TrmJ, a bacterial tRNA methyltransferase, offers a binder a mixed surface: small alanines and serines that give a side chain little to grip, a few tyrosines and aliphatic residues that can be covered, an acidic and a basic residue, and stretches of exposed backbone that still want hydrogen-bonding partners. A binder here has to fit closely against the small residues while satisfying the polar groups around them. Every structure and every change in binding described below is a computed prediction; none has been observed in an experiment.

The target sequence is: MNRTKPELQIRPHAMNDHNPLDAIVVVLHRPRKLVNIAGAVRAMKNMGLHRLRLVQPAEYNAYEIEGIAHRSADVLSATSIHATLDDALADAIFVAGTTARMREAGPPAATPRALAPGLLARAADGPVALLFGPEDNGLTNPELDRCHALLSIPADPAYPSLNLAQAVLLVAYELRMAGDLATPAPRRARQPAAAAQLEDLFGAIERALWGVEFFKSHQAEAMLRTLRSLTHRAEPEVREAALLKAMALETLNFLRRKGVAPGLRPAEPGATRSIHGRQDHEGHADREANT

The binder is an 82-residue helical miniprotein, and it starts as: MTDEEVKEALKYIYEHAESMSDEEAKKYIKALKKNPKEFVKNVSPKALERLERLAETIEDPEVKYLILLLIAFAKHREYLEK

This is the structural model for those sequences.
């Protein structure tokens, strides 16, 4: 460093000059009530988080939010509103979602205290998203499938649910405390694949697996969830995700070279069927195979 | 009535954002803040760009804050007019 000494020492990455909390992005998915958005903004301001993204908010009014969360225009002026969750997560290199329950096949769950140091360490590599679901239902399984890790806030089992703003405050507090205690360690430069690249990879994998008829139709969702969890735990770099995608696409290329029509994902007309009401897949192929 | 006053303030900001003093900005920005519905109704994308630049050049922290607030209103205008 020069006398004030900024120029005498070459830093390896511009992110090293910033508070790691600046790379943390709070993402609220389908928040129902404006007062909870305002409470989340207040919690963010209290703990030094500044980046907010909203996905399909049911109620939003920047004037009313600023009246509740004093001096929040810096957050609100930078806030983006998104039509889809994938758009809001696209640039994140790590996604931590909140959940009340462990899932059979999905990313590992941890308390905010346990996860916070790792979240801050990853913030040196790019944006880290904290994903919170709607007040009433939380995140759905497809939404949790986008997460590298799950945050589970331990609460009294007799009164377990937390308000959205309370959940944001608790996670933000643990991040702030972890930042105050953190000692930067030397790190090898990493290029983690962003969420958009991972979603592209999963799409290619799914197409390839349907193409070779790997799935029995009633098992595909569970197997793809397992593959997502495995891949998110591995936190692949850009080159590794590209390799996996190329492997998937090559299976389809092989089928084309051999003149084999690839299998396709079964269509779900109108998307009215849920898992609860989905018609059992009965193979006409079984009847046709009576030769 | 207030609609015409907002339009005049926005025109002035659009034309003079690079040269406005903190005191000139304070006057016009406070007037726009008092009329947020008319501001949102009338602000153009180019005027919004001018406000963003003005926020970068103004030194008075209260005026800068008010500009950021107006930017937030404009960026999310579809939710203010509901």
């Amino acid at each position: 460093m020069n006398r004030t000494k900024p120029e005498l020492q070459i830093r390896p990455h511009a992110m090293n000059d910033h508070n790691p909390l600046d790379a943390i992005v709070v993402v609220l998915h389908r928040p129902r009530k404006l007062v909870n958005i305002a409470g989340a903004v207040r919690a963010m301001k209290n703990m030094g988080l500044h980046r907010l993204r909203l996905v399909q908010p049911a109620e939003y009014n920047a004037y009313e939010i600023e009246g509740i969360a004093h001096r929040s225009a810096d957050v609100l002026s930078a806030t983006s509103i998104h039509a889809t969750l994938d758009d809001a997560l696209a640039d994140a290199i790590f996604v931590a979602g909140t959940t009340a329950r462990m899932r059979e096949a999905g990313p590992p769950a941890a308390t905010p205290r346990a996860l916070a140091p790792g979240l801050l360490a990853r913030a040196a590599d790019g944006p880290v998203a904290l994903l919170f679901g709607p007040e009433d239902n939380g995140l759905t399984n497809p939404e949790l499938d986008r997460c590298h890790a799950l945050l589970s806030i331990p609460a009294d089992p007799a009164y377990p649910s937390l308000n959205l703003a309370q959940a944001v405050l608790l996670v933000a507090y643990e991040l702030r405390m972890a930042g105050d205690l953190a000692t930067p360690a030397p790190r090898r430069a990493r290029q983690p694949a962003a969420a958009a690249q991972l979603e592209d990879l999963f799409g290619a994998i799914e197409r390839a697996l349907w193409g070779v008829e790997f799935f029995k139709s009633h098992q595909a969702e569970a197997m793809l969830r397992t593959l997502r969890s495995l891949t998110h735990r591995a936190e692949p770099e850009v080159r590794e995700a590209a390799l996996l995608k190329a492997m998937a696409l090559e299976t389809l290329n092989f089928l084309r070279r051999k003149g084999v029509a690839p299998g396709l994902r079964p269509a779900e007309p109108g998307a009215t069927r849920s898992i609860h009401g989905r018609q059992d897949h009965e193979g006409h192929a079984d009847r046709e195979a009576n030769t | 009535m207030t609609d015409e006053e907002v339009k005049e303030a926005l025109k002035y900001i659009y034309e003079h954002a690079e040269s406005m003093s903190d005191e000139e900005a304070k006057k016009y920005i406070k007037a726009l803040k008092k009329n947020p519905k008319e501001f949102v109704k009338n602000v153009s994308p180019k005027a919004l760009e001018r406000l963003e630049r003005l926020a970068e050049t103004i030194e008075d922290p209260e005026v800068k804050y008010l500009i950021l607030l107006l930017i937030a209103f404009a960026k999310h205008r579809e939710y203010l007019e509901k």

The starting design meets the target mainly through its last helix, helix 5. Near the start of that face, E62 forms a salt bridge with target R71, and Y65 reaches target E66, R71 and A73. In the middle, L68, L69, I71 and A72 cover the small residues from A73 to S77, while F73 lies against A62 and Y63. Toward the end, K75, H76, Y79 and L80 approach the loops around Y60 and T79. Each design below is compared with the running best at that point.

The first design carries Y79H. In the starting binder, Y79 sits near the end of helix 5 and rests against target Y60 and I81. The mutation is expected to reduce affinity, so the starting design remains the running best. H79 still touches Y60 and I81, but elsewhere binder Y65 loses its hydrogen bond to the backbone of target A73. Histidine's smaller, more polar ring probably covers this partly greasy patch less well than tyrosine does.

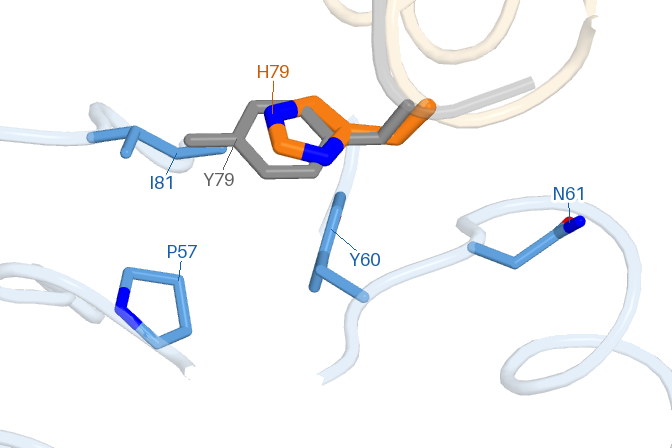
Y79H near target residues P57, Y60, N61 and I81, with the old side chain gray, the new one orange and the target blue. The close-ups each come from a single predicted structure, whose polar contacts are dashed; the discussion ignores those that don't recur across predictions.

The next design combines E62L/L69E/L80F, all on helix 5. E62 holds the salt bridge with target R71, L69 packs against E66 and A73, and L80 lies on N61. Together the three mutations score far below the running best, which is unchanged. The model settles on no trustworthy pose, so there are no new contacts to read. L69E would bring a negative charge close to target E66, a likely source of repulsion, but the three effects can't be separated.

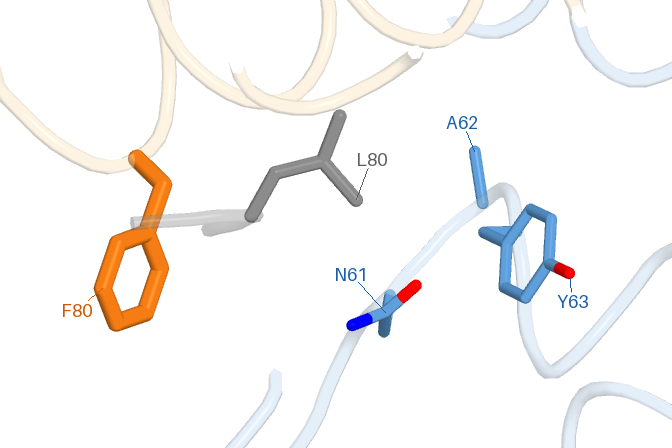
L80F laid onto the earlier design's pose, beside target residues N61, A62 and Y63.

K26R/Y65K pairs a mutation on helix 2 with one on helix 5. K26 has no steady contact with the target. Y65 hydrogen-bonds to the side chain of E66 and the backbone of S72 and A73, and packs on E66, R71 and A73. The pair is predicted to be far weaker than the running best, and the starting design stays in place. No reliable pose emerges. Lysine gives up the aromatic ring and sets a positive charge near target R71, which may hurt, although K26R is also present.

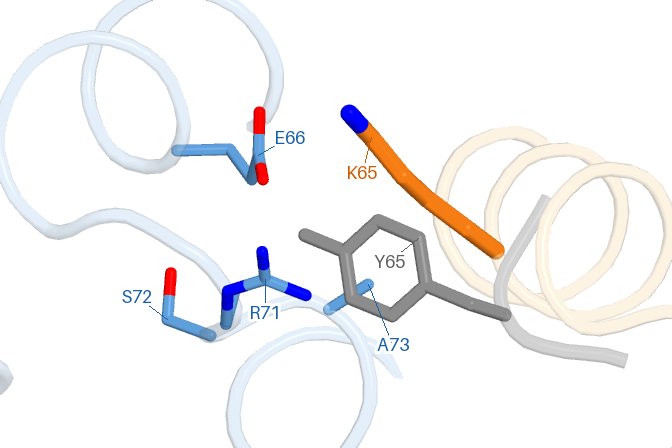
Y65K near target residues E66, R71, S72 and A73.

E62K/K75E reverses two charges on helix 5. E62 pairs with target R71, and K75 uses its side chain to hydrogen-bond to the backbone of S77. This design falls far below the running best, which again carries forward. Its pose is too uncertain to interpret. E62K probably replaces an attraction to R71 with a repulsion; what K75E adds can't be told from this design alone.

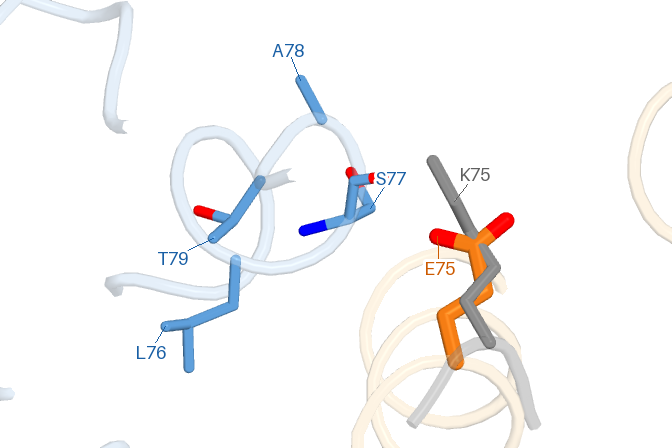
K75E laid onto the earlier design's pose, beside target residues L76, S77, A78 and T79.

H76Y changes one residue in the last part of helix 5. H76 packs on target Y60, T79 and I81, and hydrogen-bonds to both the Y60 side chain and the T79 backbone. Replacing it is expected to reduce affinity by a large margin, so histidine is kept. The model offers no dependable placement for Y76. The bulkier tyrosine may not fit the space histidine occupies in this version of the binder.

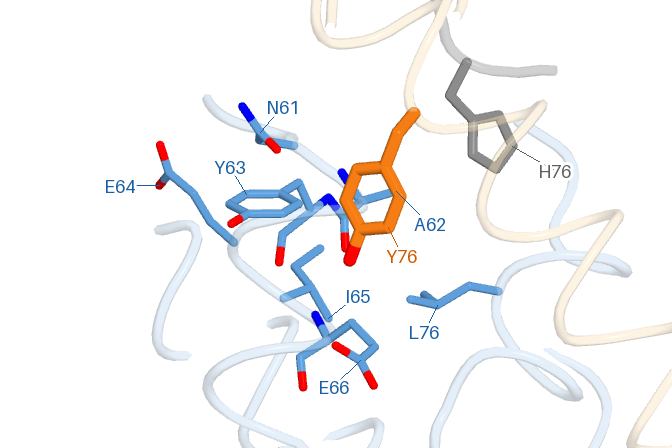
H76Y laid onto the earlier design's pose, beside target residues N61 to E66 and L76.

H76L tests an aliphatic side chain at the same position, where histidine still makes the contacts just described with Y60, T79 and I81. The result is another large predicted loss, and the starting design is retained. Here too the pose is unreliable. Leucine has no polar group to replace histidine's hydrogen bonds, which plausibly matters beside this loop.

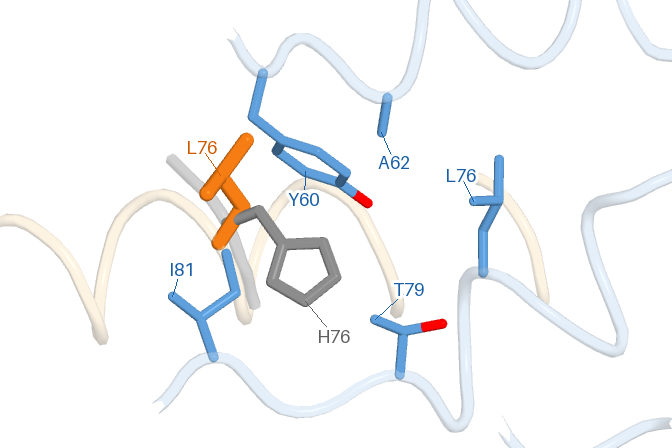
H76L laid onto the earlier design's pose, beside target residues Y60, A62, L76, T79 and I81.

K75D returns to the lysine that hydrogen-bonds to the backbone of target S77, this time as a single mutation. It scores far below the running best, which doesn't change. No credible pose supports a contact for D75. Aspartate is shorter and carries the opposite charge, so it probably can't take over lysine's role. Since this mutation stands alone, it links a large predicted loss directly to position 75.

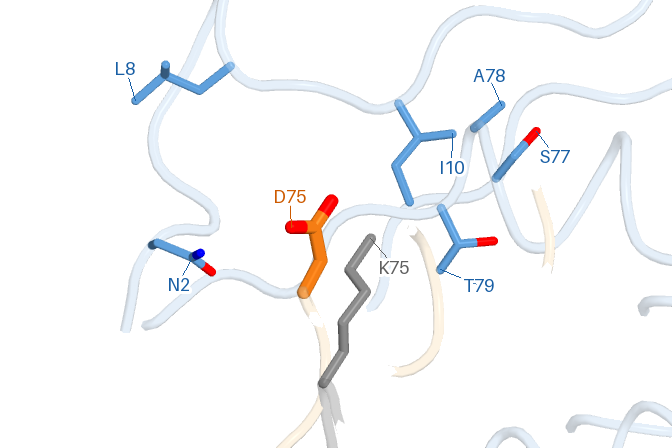
K75D near target residues N2, L8, I10, S77, A78 and T79.

A72I enlarges a small residue in the middle of helix 5, where A72 lies against target L76 and S77. The outcome is a steep predicted drop, and alanine remains. The model can't place the altered binder with confidence. Isoleucine is much larger than alanine, and a crowded contact with L76 and S77 is the likeliest explanation.

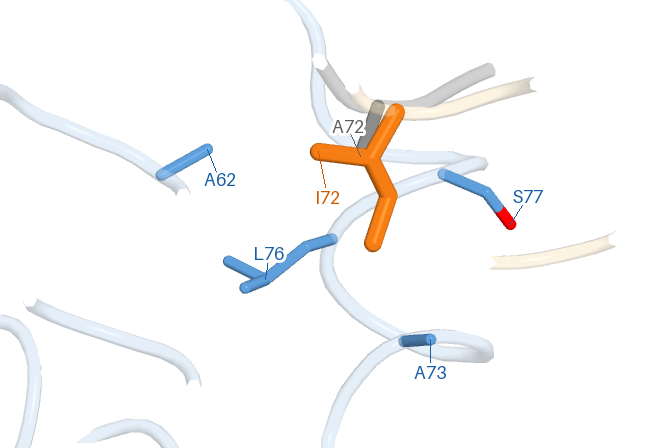
A72I near target residues A62, A73, L76 and S77.

D22E/F73Q/E81L changes three helical positions at once. D22 and E81 have no steady target contacts, while F73 packs on target A62 and Y63. This design scores above the running best and replaces it, so all three mutations carry forward. Q73 still covers A62 and Y63, and its side chain now hydrogen-bonds to the backbone of A62. Around it, L69 gains Y63, Y79 gains P57, and H76 gains S80 but loses T79 packing and its bond to Y60; I71 also loses S77. The new polar contact at Q73 may help, but no variant isolates it from D22E and E81L, neither of which touches the target.

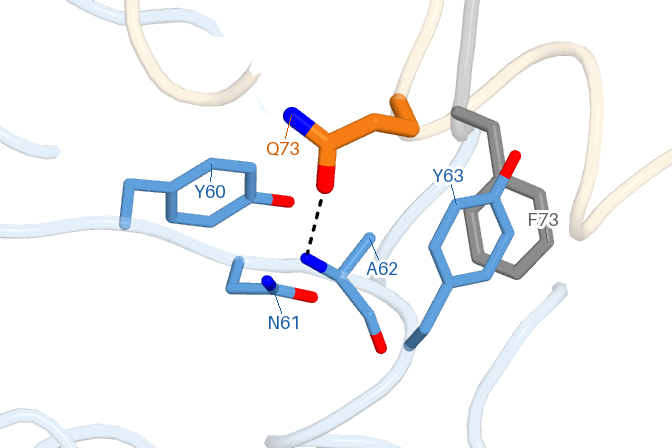
F73Q near target residues Y60, N61, A62 and Y63.

Y65K/Y79N is built on that new version. Y65 bonds to E66 and to the backbone from R71 to A73, while Y79 now packs on P57, E59, Y60 and I81. The combination is predicted to bind far less well, and the running best holds. K65 keeps only packing on E66, and N79 makes only faint contact with P57, E59 and Y60. Binder K33 gains Y63, but P36 loses it and A72 loses S77. Losing two aromatic rings is a reasonable suspect, though their shares remain unknown.

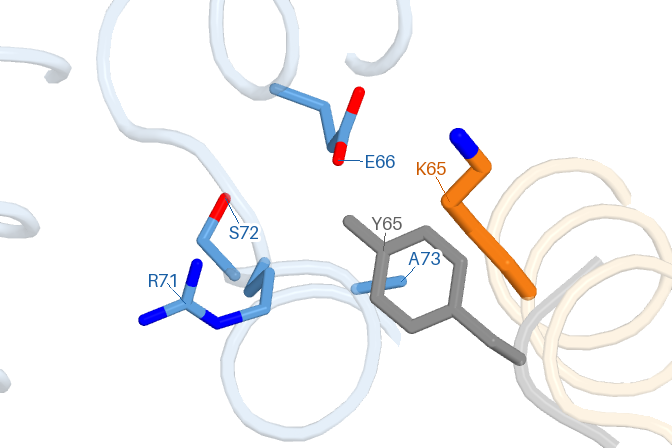
Y65K near target residues E66, R71, S72 and A73.

H76L is tried again in the improved background. H76 now packs on Y60, S80 and I81, and bonds to the T79 backbone. Once more the mutation is expected to reduce affinity greatly, so H76 stays. L76 retains only Y60, and nearby Y79 loses its packing on E59 and Y60. Leucine again lacks a polar group to replace the lost hydrogen bond.

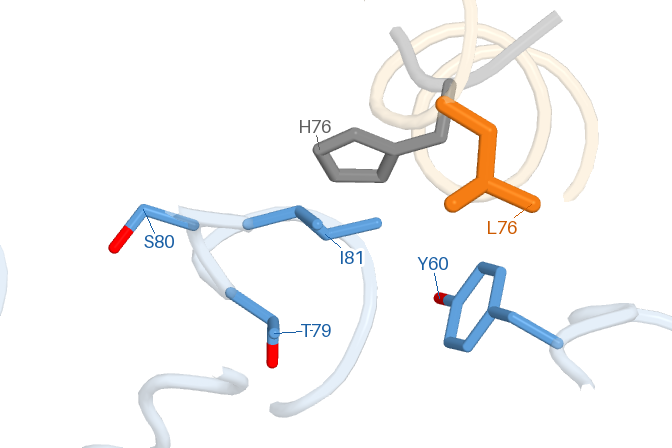
H76L near target residues Y60, T79, S80 and I81.

A72G goes in the opposite direction from isoleucine, trimming the alanine that packs on target L76 and S77. It scores far below the running best, and A72 is retained. No pose can be trusted. Glycine removes the small methyl group and tends to loosen helices, either of which could weaken this contact.

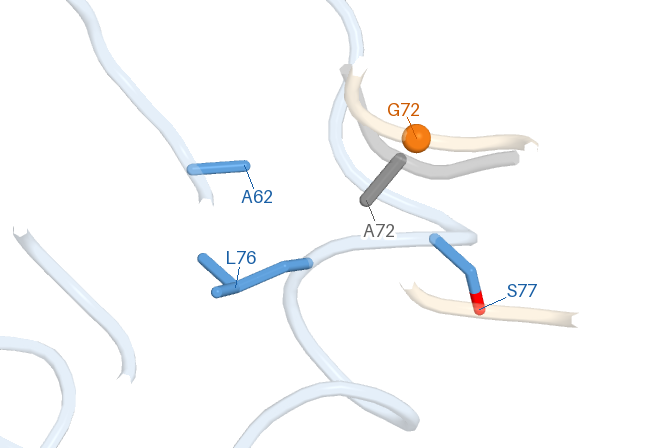
A72G laid onto the earlier design's pose, beside target residues A62, L76 and S77.

Y65R replaces the tyrosine that bonds to E66 and to the backbone of R71, S72 and A73, and packs on E66, R71 and A73. This single mutation is expected to enhance affinity, and it becomes part of the running best. R65 gives up the backbone bonds and the packing but forms a salt bridge with target E66. K33 also gains packing on Y63, and Y79 gains a hydrogen bond to the backbone of P57. The pairing of opposite charges at E66 is the likely benefit. Lysine carries the same charge, yet it showed no such salt bridge in the one variant with readable contacts.

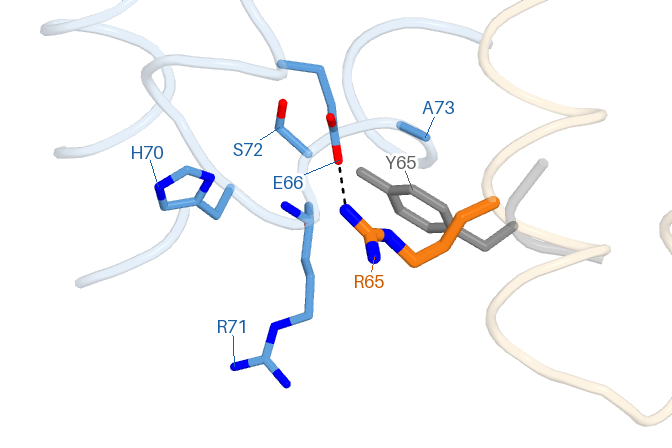
Y65R near target residues E66, H70, R71, S72 and A73.

Q73I tests an aliphatic side chain where Q73 bonds to the backbone of A62 and packs on A62 and Y63. It scores far below the running best, so glutamine stays. I73 touches only Y63. L69 loses A73 and Y79 loses its bond to P57, while L68 gains D74. Isoleucine can't make the side-chain hydrogen bond that glutamine provides, which probably contributes to the loss.

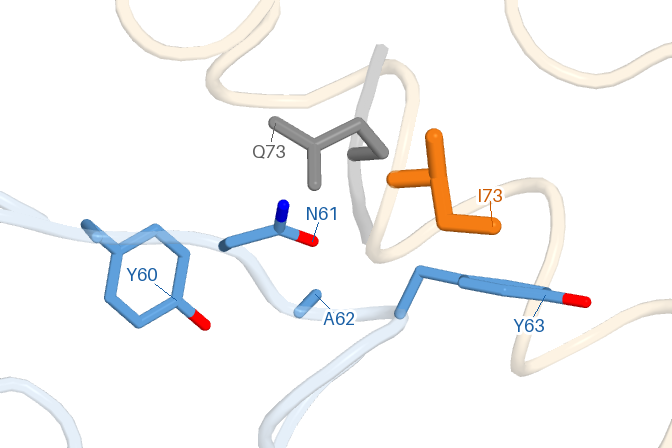
Q73I near target residues Y60, N61, A62 and Y63.

K11E reverses a charge on helix 1, where K11 has no steady target contact. The predicted affinity is essentially unchanged, and the mutation isn't carried forward. E11 doesn't reach the target either, which fits the flat result.

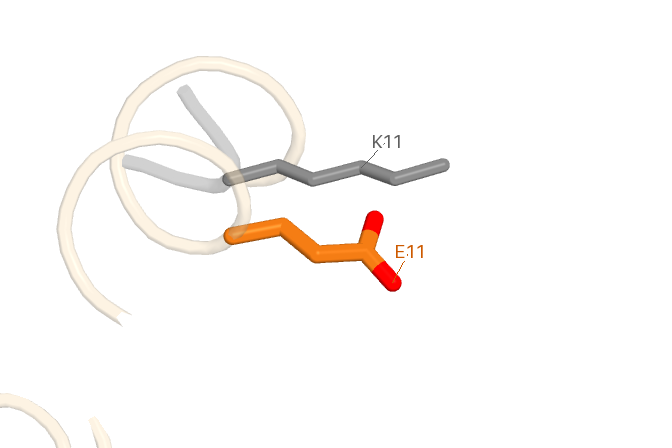
K11E on helix 1, with no target residue close enough to be drawn.

K33Y/H76Y joins a mutation on helix 2 to one on helix 5. K33 packs on Y63; H76 packs on Y60, S80 and I81 and bonds to the T79 backbone. The pair scores above the running best and takes its place. Y33 keeps Y63, while Y76 keeps Y60 and I81 but loses S80 and the T79 bond. I71 regains S77, and Y79 reaches H82 and A83 while losing its bond to P57. A72 loses S77, and Q73 loses its packing on A62. Two aromatic residues may cover the target's tyrosines and I81 more fully, but the design doesn't show which mutation helps. H76Y alone failed in the starting binder, so its effect seems to depend on its surroundings.

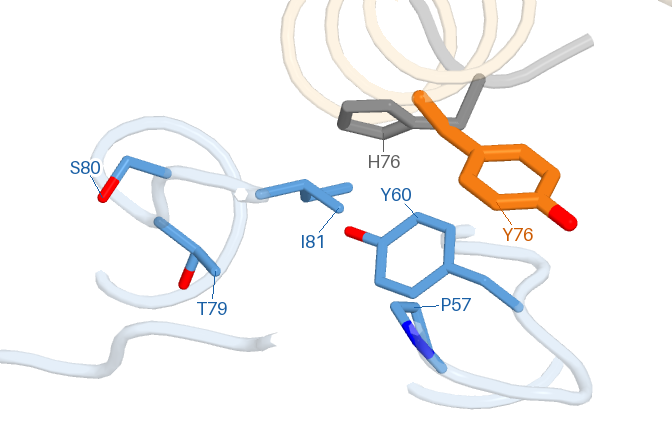
H76Y near target residues P57, Y60, T79, S80 and I81.

That design is the overall best, predicted to bind far more strongly than the starting one. It carries D22E, K33Y, Y65R, F73Q, H76Y and E81L: MTDEEVKEALKYIYEHAESMSEEEAKKYIKALYKNPKEFVKNVSPKALERLERLAETIEDPEVKRLILLLIAQAKYREYLLK

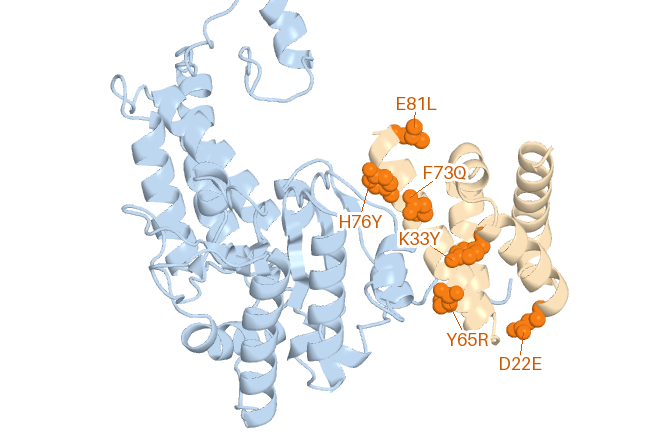
The whole final complex, with the target pale blue, the binder pale orange, and the side chains that differ from the start shown as orange spheres.

For this target, the predictions favor a binder whose helix 5 carries most of the interface. Position 65 does best with arginine, which pairs with E66; both lysine designs fell far short, though each included another mutation. Position 72 wants alanine, since both glycine and isoleucine cost heavily. Position 73 favors glutamine over isoleucine, with its bond to the A62 backbone the probable reason; its advantage over phenylalanine is less certain because other mutations came with it. Position 75 should keep a lysine that can reach the S77 backbone, and acidic residues there are best avoided.

Position 76 calls for an aromatic side chain against Y60 and I81, and leucine failed in both backgrounds. Tyrosine appears in the best design, but only alongside K33Y and the earlier changes. Position 79 favors tyrosine: histidine was worse, and asparagine failed in a design that also altered position 65. L68, L69 and I71 supply greasy contacts with the small residues from A73 to S77, and L69 also reaches Y63 and E66. An acidic residue at 69 looks risky, although it was tested only in combination. On helix 2, a tyrosine at 33 can cover Y63, with its separate value still unknown.